The starting design is an 80-residue helical minibinder directed against a peptidase inhibitor of family I36 from Nocardiopsaceae. All structures and binding effects described here are predicted by computation, and none has been measured.

Target sequence: MATEASLARLLAIPVAALFLGSATAAPAAAADEQPCVFDGEYQTLPTGRSIAVERCPDWSPRPDGRIPVYESPHGGTAVGWLNETGPRANWYVCQVSGARQDLSGYWNTWWALTRSDTGAWGWVNEVYFRGGGNGEADGGLAGDCPRLE

Starting design: MPDFDKMTNNQLWRVANAAYRDADEGKSDIPKDVIKKLKKIKDDYAENGVSVKESAKKLRKFYKKHSKDFKKYYDKYKDQ

Structure prediction before any mutation:
Amino acid sequence: MATEASLARLLAIPVAALFLGSATAAPAAAADEQPCVFDGEYQTLPTGRSIAVERCPDWSPRPDGRIPVYESPHGGTAVGWLNETGPRANWYVCQVSGARQDLSGYWNTWWALTRSDTGAWGWVNEVYFRGGGNGEADGGLAGDCPRLE
Amino acid sequence: MPDFDKMTNNQLWRVANAAYRDADEGKSDIPKDVIKKLKKIKDDYAENGVSVKESAKKLRKFYKKHSKDFKKYYDKYKDQ
Repeated sequence: MATEASLARLLAIPVAALFLGSATAAPAAAADEQPCVFDGEYQTLPTGRSIAVERCPDWSPRPDGRIPVYESPHGGTAVGWLNETGPRANWYVCQVSGARQDLSGYWNTWWALTRSDTGAWGWVNEVYFRGGGNGEADGGLAGDCPRLE
Repeated sequence: MPDFDKMTNNQLWRVANAAYRDADEGKSDIPKDVIKKLKKIKDDYAENGVSVKESAKKLRKFYKKHSKDFKKYYDKYKDQ
């Protein structure tokens, strides 16, 4: 992962790490933001409606390198996967608050809507986003989610 | 009067995405040359390695320079 701080939270602090002594773990600190960016891209919802999408820097520490897409912003059954990650690999529509998910010492309660590799629409926990701190919504991603039906 | 110095970095980015989206959808009164400059700031972050902190600083300065153009977005996002 390009930034340890980008997924949950950090630190905060290059000088603070030296200040506290080498190798001293800081408390969970706010990560630098890596906001999603809208740049003229649109996707078609299952309803046929065109909707703006944003590219959101993401990552996965999973052994398979993939991001699970869930049927609900409260988790449940994965309906598919995002098979690549990176600063512009995937697009997302919007975000909502939902259940907490933990990943590699980071956590988030915000979930982003996208379409998985199976074609099923679903939700990715923002713990897979590179930026922001634990429990933080993405600063750039839209908050108004469309109806899928 | 807008006070972009009081906006958080997240709020500055919400303004950027909303304003550019409105312009792209043909729903903006902001002059096209101002929108092109906004896009460059966004692109510098997204594609050219400018840090989020430096980008927020540029956005804040940019919005202050064009405050009338961005007032409606300031009003929408100042409390979010």

The binder sits mainly against target loops. Along its first helix, W13 rests on target P35 and V37, N10 and R14 meet target G139, and N17 hydrogen-bonds to the target's backbone and E54. Binder Y20, R21 and D24 gather around target F38. The second helix covers target V37 and brings charged side chains near target D39, while V52 on the third lies beside target P35. Each trial alters the best design so far, called the reference, and is compared with it.

## Trial 1: R21W

R21W is strongly disfavored by the calculation. In the reference, binder R21 lies against target F38 and A52 and forms a salt bridge with target E54. The variant has no reliable placement on the target. Tryptophan probably fits poorly because it replaces a flexible, positive side chain with a rigid, neutral ring system.

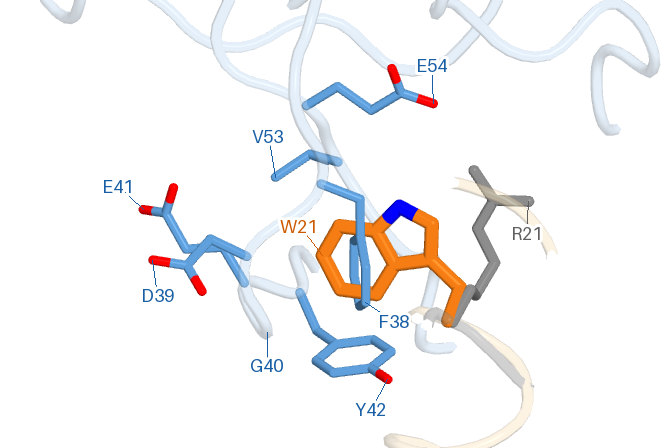
R21W laid onto the earlier pose, with the old side chain in gray, the new one in orange and target residues, including F38, Y42 and E54, in blue. Each close-up shows one of several predicted models, with close polar atoms joined by dashes; the description keeps to bonds found in a majority of the models.

## Trial 2: D24E and V52R

The calculation strongly disfavors D24E combined with V52R. Binder D24 originally touches target F38 and hydrogen-bonds to Y42, while binder V52 nestles against target D32, E33 and P35. Both replacements are longer and may crowd these sites, but no dependable complex emerges, and neither change can be singled out.

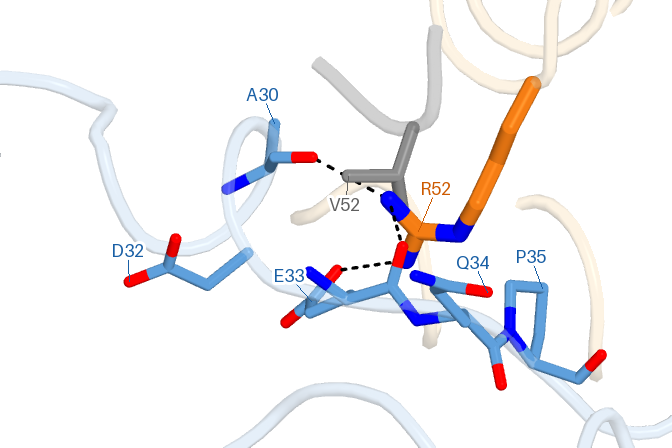
V52R beside target D32, E33 and P35.

## Trial 3: A46G and E47G

Together, A46G and E47G are heavily disfavored. Binder A46 contacts target V37 in the reference, and binder E47 sits near the similarly charged target D39. The variant cannot be positioned with confidence. Any relief of repulsion may be outweighed by losing the alanine methyl group and by the tendency of adjacent glycines to loosen a helix.

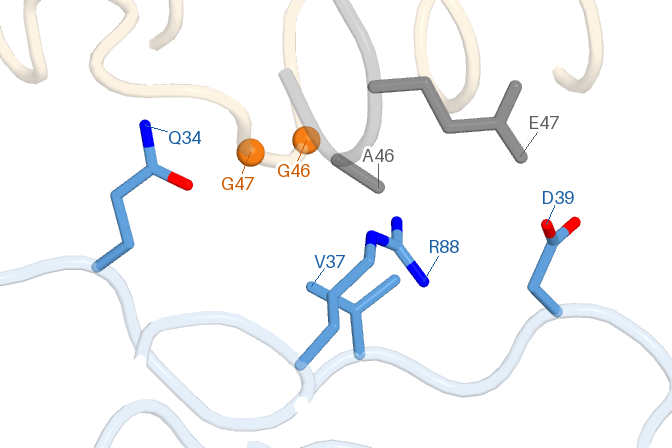
A46G and E47G with target V37, D39 and R88.

## Trial 4: W13F

W13F is favored by the calculation and enters the reference. The tryptophan touches target P35 and V37, whereas the smaller phenylalanine here retains only P35. Binder N10 gains a backbone hydrogen bond to target E33, and binder R14 shifts its hydrogen bond from the target backbone at G139 to G140. Binder N17 loses its bond to target G140, and binder R21 its salt bridge. The smaller ring may let the beginning of the helix settle more comfortably against the loops.

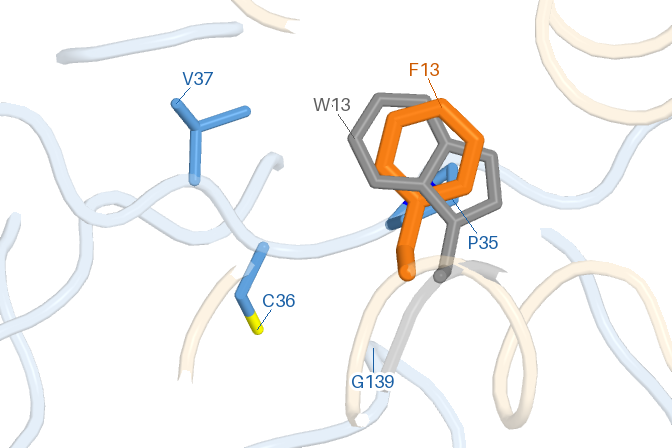
W13F near target P35, V37 and G139.

## Trial 5: R14K and Y45D

Pairing R14K with Y45D is strongly disfavored. Binder R14 had bonded to the backbone of target G140 and touched A142, and binder Y45 had covered target P35 and V37. No convincing arrangement is found for the variant. Lysine has less reach than arginine, and aspartate puts charge against a nonpolar patch, so either could be responsible.

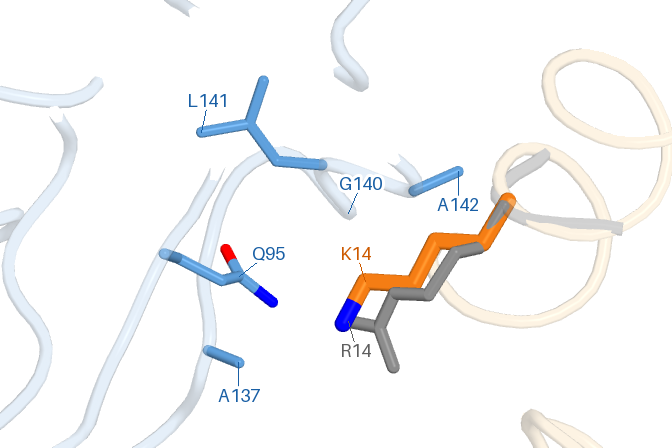
R14K laid onto the earlier pose, near target G140, L141 and A142.

## Trial 6: N10D and F13V

The calculation disfavors N10D with F13V. Binder N10 had contacted target E33 and G140, but the aspartate lies near target E136 and D138, where repulsion is plausible. Binder V13 still reaches target P35 and adds G140, while binder R14 loses its hydrogen bond to that glycine. The effects of adding a charge and removing a ring cannot be separated.

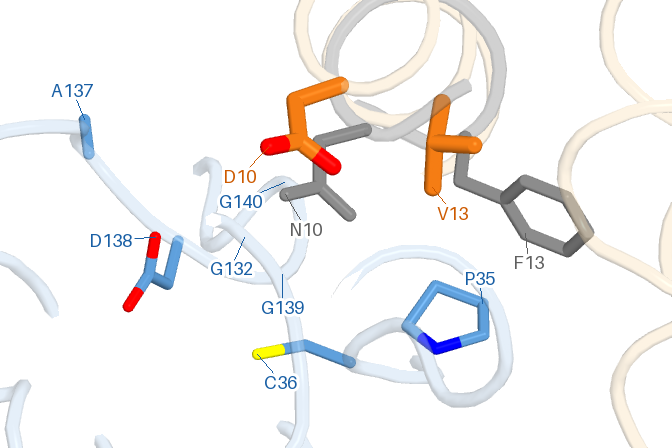
N10D and F13V with target P35, D138 and G140.

## Trial 7: V15A

V15A is disfavored by a wide margin. Neither side chain at binder position 15 makes lasting contact with the target. Elsewhere, binder N10 loses its backbone bond to target E33 and binder R14 leaves target A142, although the salt bridge of binder R21 returns. An indirect effect on the helix is possible, but the contacts do not explain so large a penalty.

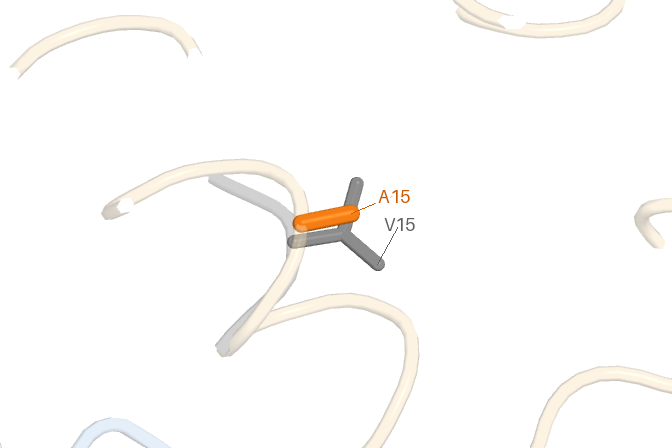
V15A, with no target residue near enough to be drawn.

## Trial 8: V15A and Y20Q

V15A together with Y20Q is favored, and both changes are carried forward alongside F13. Binder A15 remains out of contact, and Q20 leans on target F38 as the tyrosine did. Binder D24 gains contact with target F38 and gives up its hydrogen bond to Y42. Only Y20Q distinguishes this variant from the previous one, so glutamine accounts for the reversal when A15 is present. Its slimmer, flexible side chain may ease the fit around target F38.

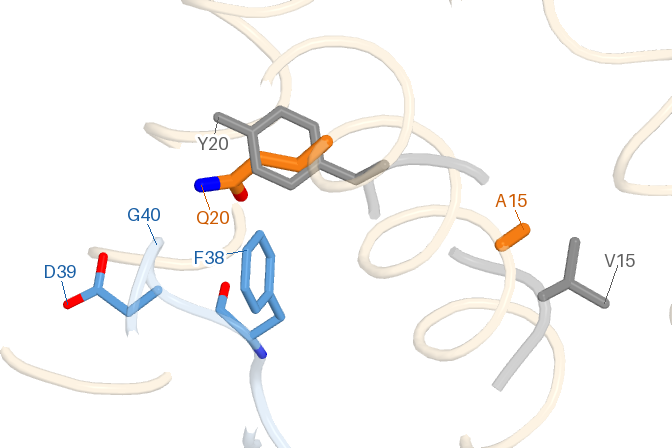
Y20Q and V15A, shown with target F38, D39 and G40.

## Trial 9: Q20H and E47D

The calculation is essentially indifferent to Q20H with E47D, and the reference stands. Binder H20 keeps the contact with target F38, while binder position 47 exchanges its proximity to target D39 for a salt bridge with target R88. Among other shifts, the salt bridge between binder K39 and target D39 disappears. Gains and losses may roughly cancel.

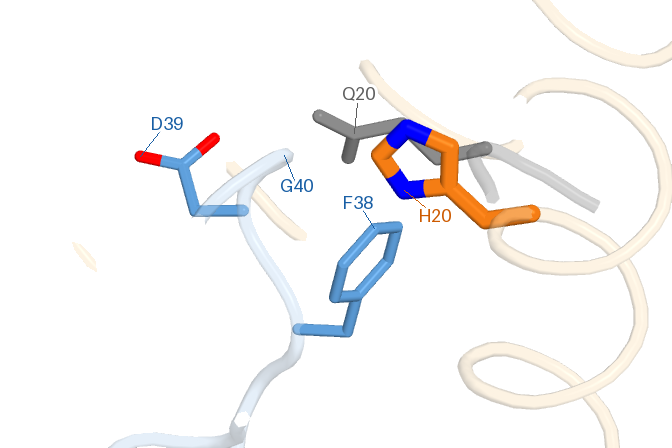
Q20H beside target F38, D39 and G40.

## Trial 10: R21A

R21A is strongly disfavored. Alanine is too short to replace the arginine against target F38 and A52, it cannot pair with target E54, and the binder's placement becomes uncertain. Since both a large and a small neutral residue fare badly, the position probably needs arginine's combination of reach and charge.

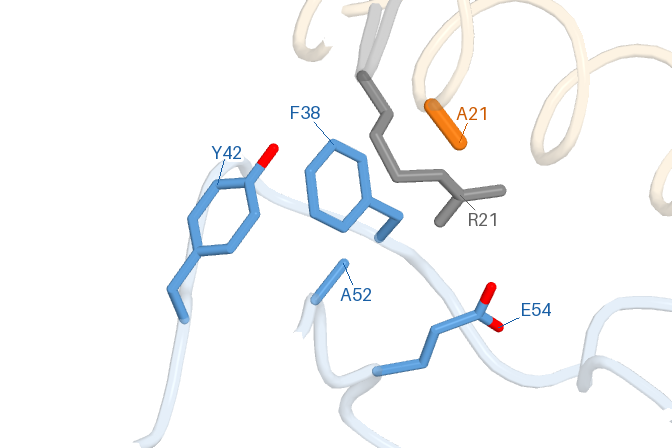
R21A with target F38, A52 and E54.

## Trial 11: F13R

The calculation weighs heavily against F13R. In the present reference, binder F13 lies across target P35 and V37, whereas the variant yields no trustworthy complex. Burying a charged group on these nonpolar side chains would likely cost hydration with little in return.

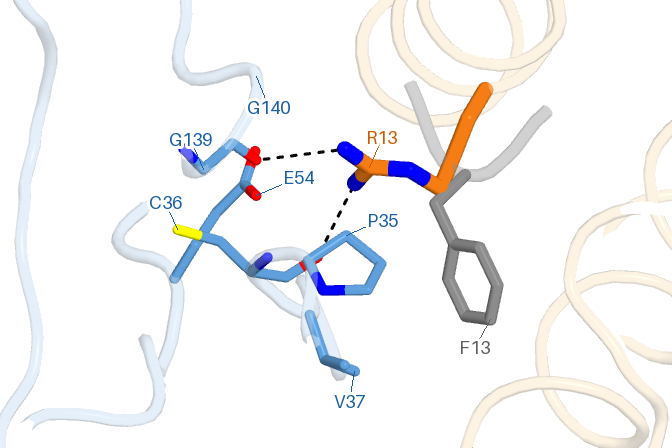
F13R near target P35, C36 and V37.

## Trial 12: Y45W

Y45W is sharply disfavored. The tyrosine touches target V37, and tryptophan extends that contact to target P35, but binder F13 loses its hold on V37. The larger ring may compete with F13 for the same small patch, so broader contact by one residue need not help the whole interface.

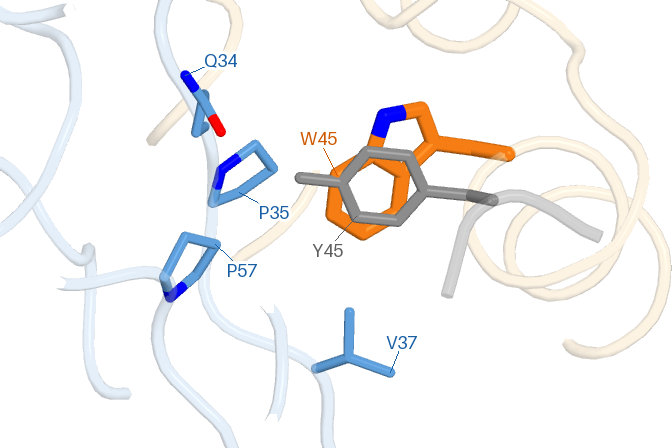
Y45W with target P35, V37 and P57.

## Trial 13: T8S and K42R

T8S with K42R is strongly disfavored by the calculation. Binder T8, in a loop, only grazes target E33, and serine makes no persistent contact. Binder R42 preserves the lysine's hydrogen bond to the backbone of target F38 but rests against F38 instead of V37. Binder F13 and N17 also leave target V37, and binder N9 loses its backbone bond to target E33. These losses may outweigh new contacts elsewhere, though neither change is tested alone.

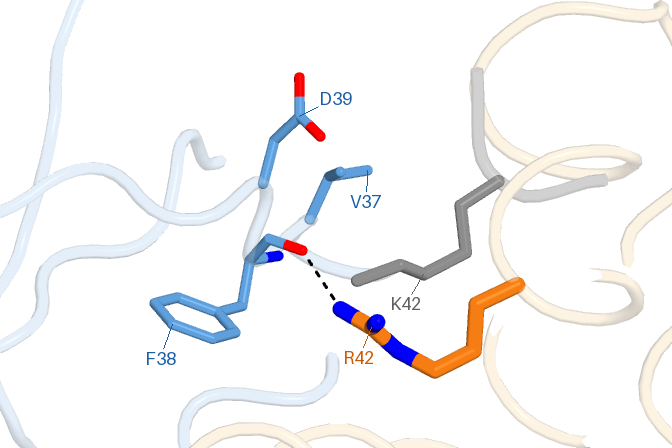
K42R beside target V37, F38 and D39.

## Trial 14: E25G

E25G is disfavored. Binder E25 hydrogen-bonds to target Y42, which glycine hardly reaches. Binder D24 picks up a bond to that tyrosine, apparently without making up the loss, and glycine may also weaken the first helix.

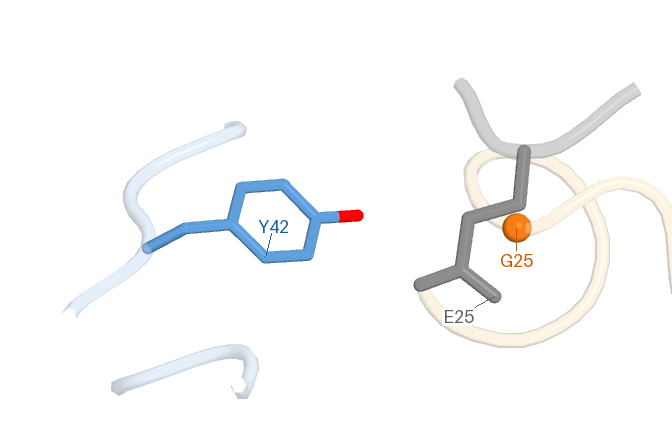
E25G next to target Y42.

## Trial 15: F13W and Q20Y

Restoring two starting residues through F13W and Q20Y is strongly disfavored. Binder W13 keeps target P35 but not V37, and binder Y20 touches target D39 as well as F38. Binder N9 loses its backbone bond to target E33, and binder A46 parts from target V37. The bulkier rings may together unseat the helices.

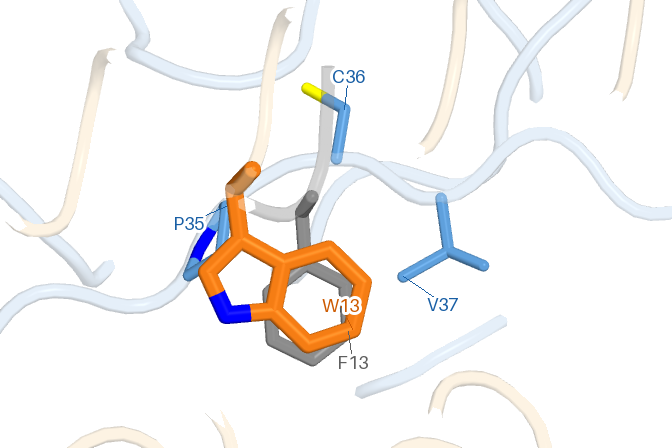
F13W with target P35, C36 and V37.

## Trial 16: F13W

On its own, F13W is disfavored by the calculation. Tryptophan contacts target P35 and V37 just as phenylalanine does, yet binder N9 and N10 lose their backbone bonds to target E33. This supports the inference from trial 4 that the smaller ring helps the beginning of the helix to settle. The penalty is milder than in trial 15, which again points to glutamine over tyrosine at binder position 20.

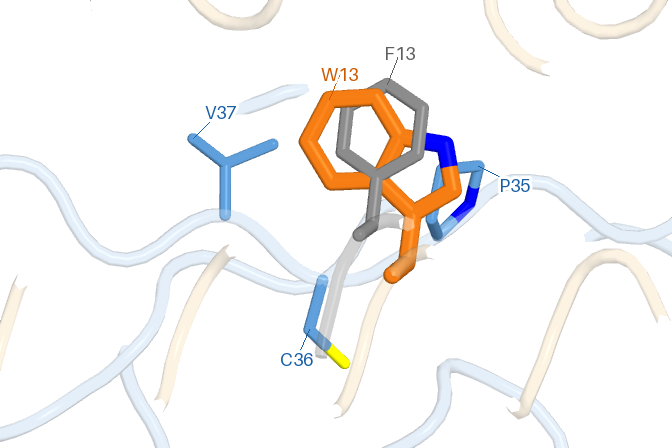
F13W alongside target P35, C36 and V37.

## The resulting design

The best design overall is that of trial 8, carrying W13F, V15A and Y20Q. The calculation strongly favors it over the start and predicts its interface with confidence.

Final design: MPDFDKMTNNQLFRAANAAQRDADEGKSDIPKDVIKKLKKIKDDYAENGVSVKESAKKLRKFYKKHSKDFKKYYDKYKDQ

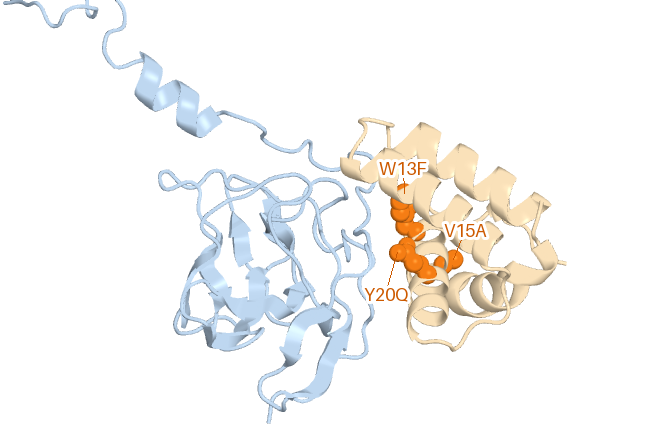
The final complex, with the target in pale blue, the binder in pale orange and the side chains changed by W13F, V15A and Y20Q as orange spheres.

The predictions favor a binder that covers target P35, V37 and F38 without crowding them. At binder position 13, phenylalanine is preferred to tryptophan or arginine, and at 45, tyrosine is preferred to tryptophan, with binder K42 and A46 completing the cover of target V37. Beside target F38, the preference is for arginine at binder position 21, within reach of target E54, and for glutamine over tyrosine at 20, at least when A15 is present. V15A without that accompanying change is disfavored.

Polar contacts surround this nonpolar center in the favored model: binder N9 and N10 bond to target E33, binder R14 and N17 to the target backbone, and binder E25 to target Y42. The predictions argue against enlarging the interface rings, placing charge on the nonpolar patch, and replacing binder R21 with a neutral residue. More tentatively, since the evidence comes largely from paired changes, they also discourage glycine in the contacting helices and an acidic side chain near target E136 and D138.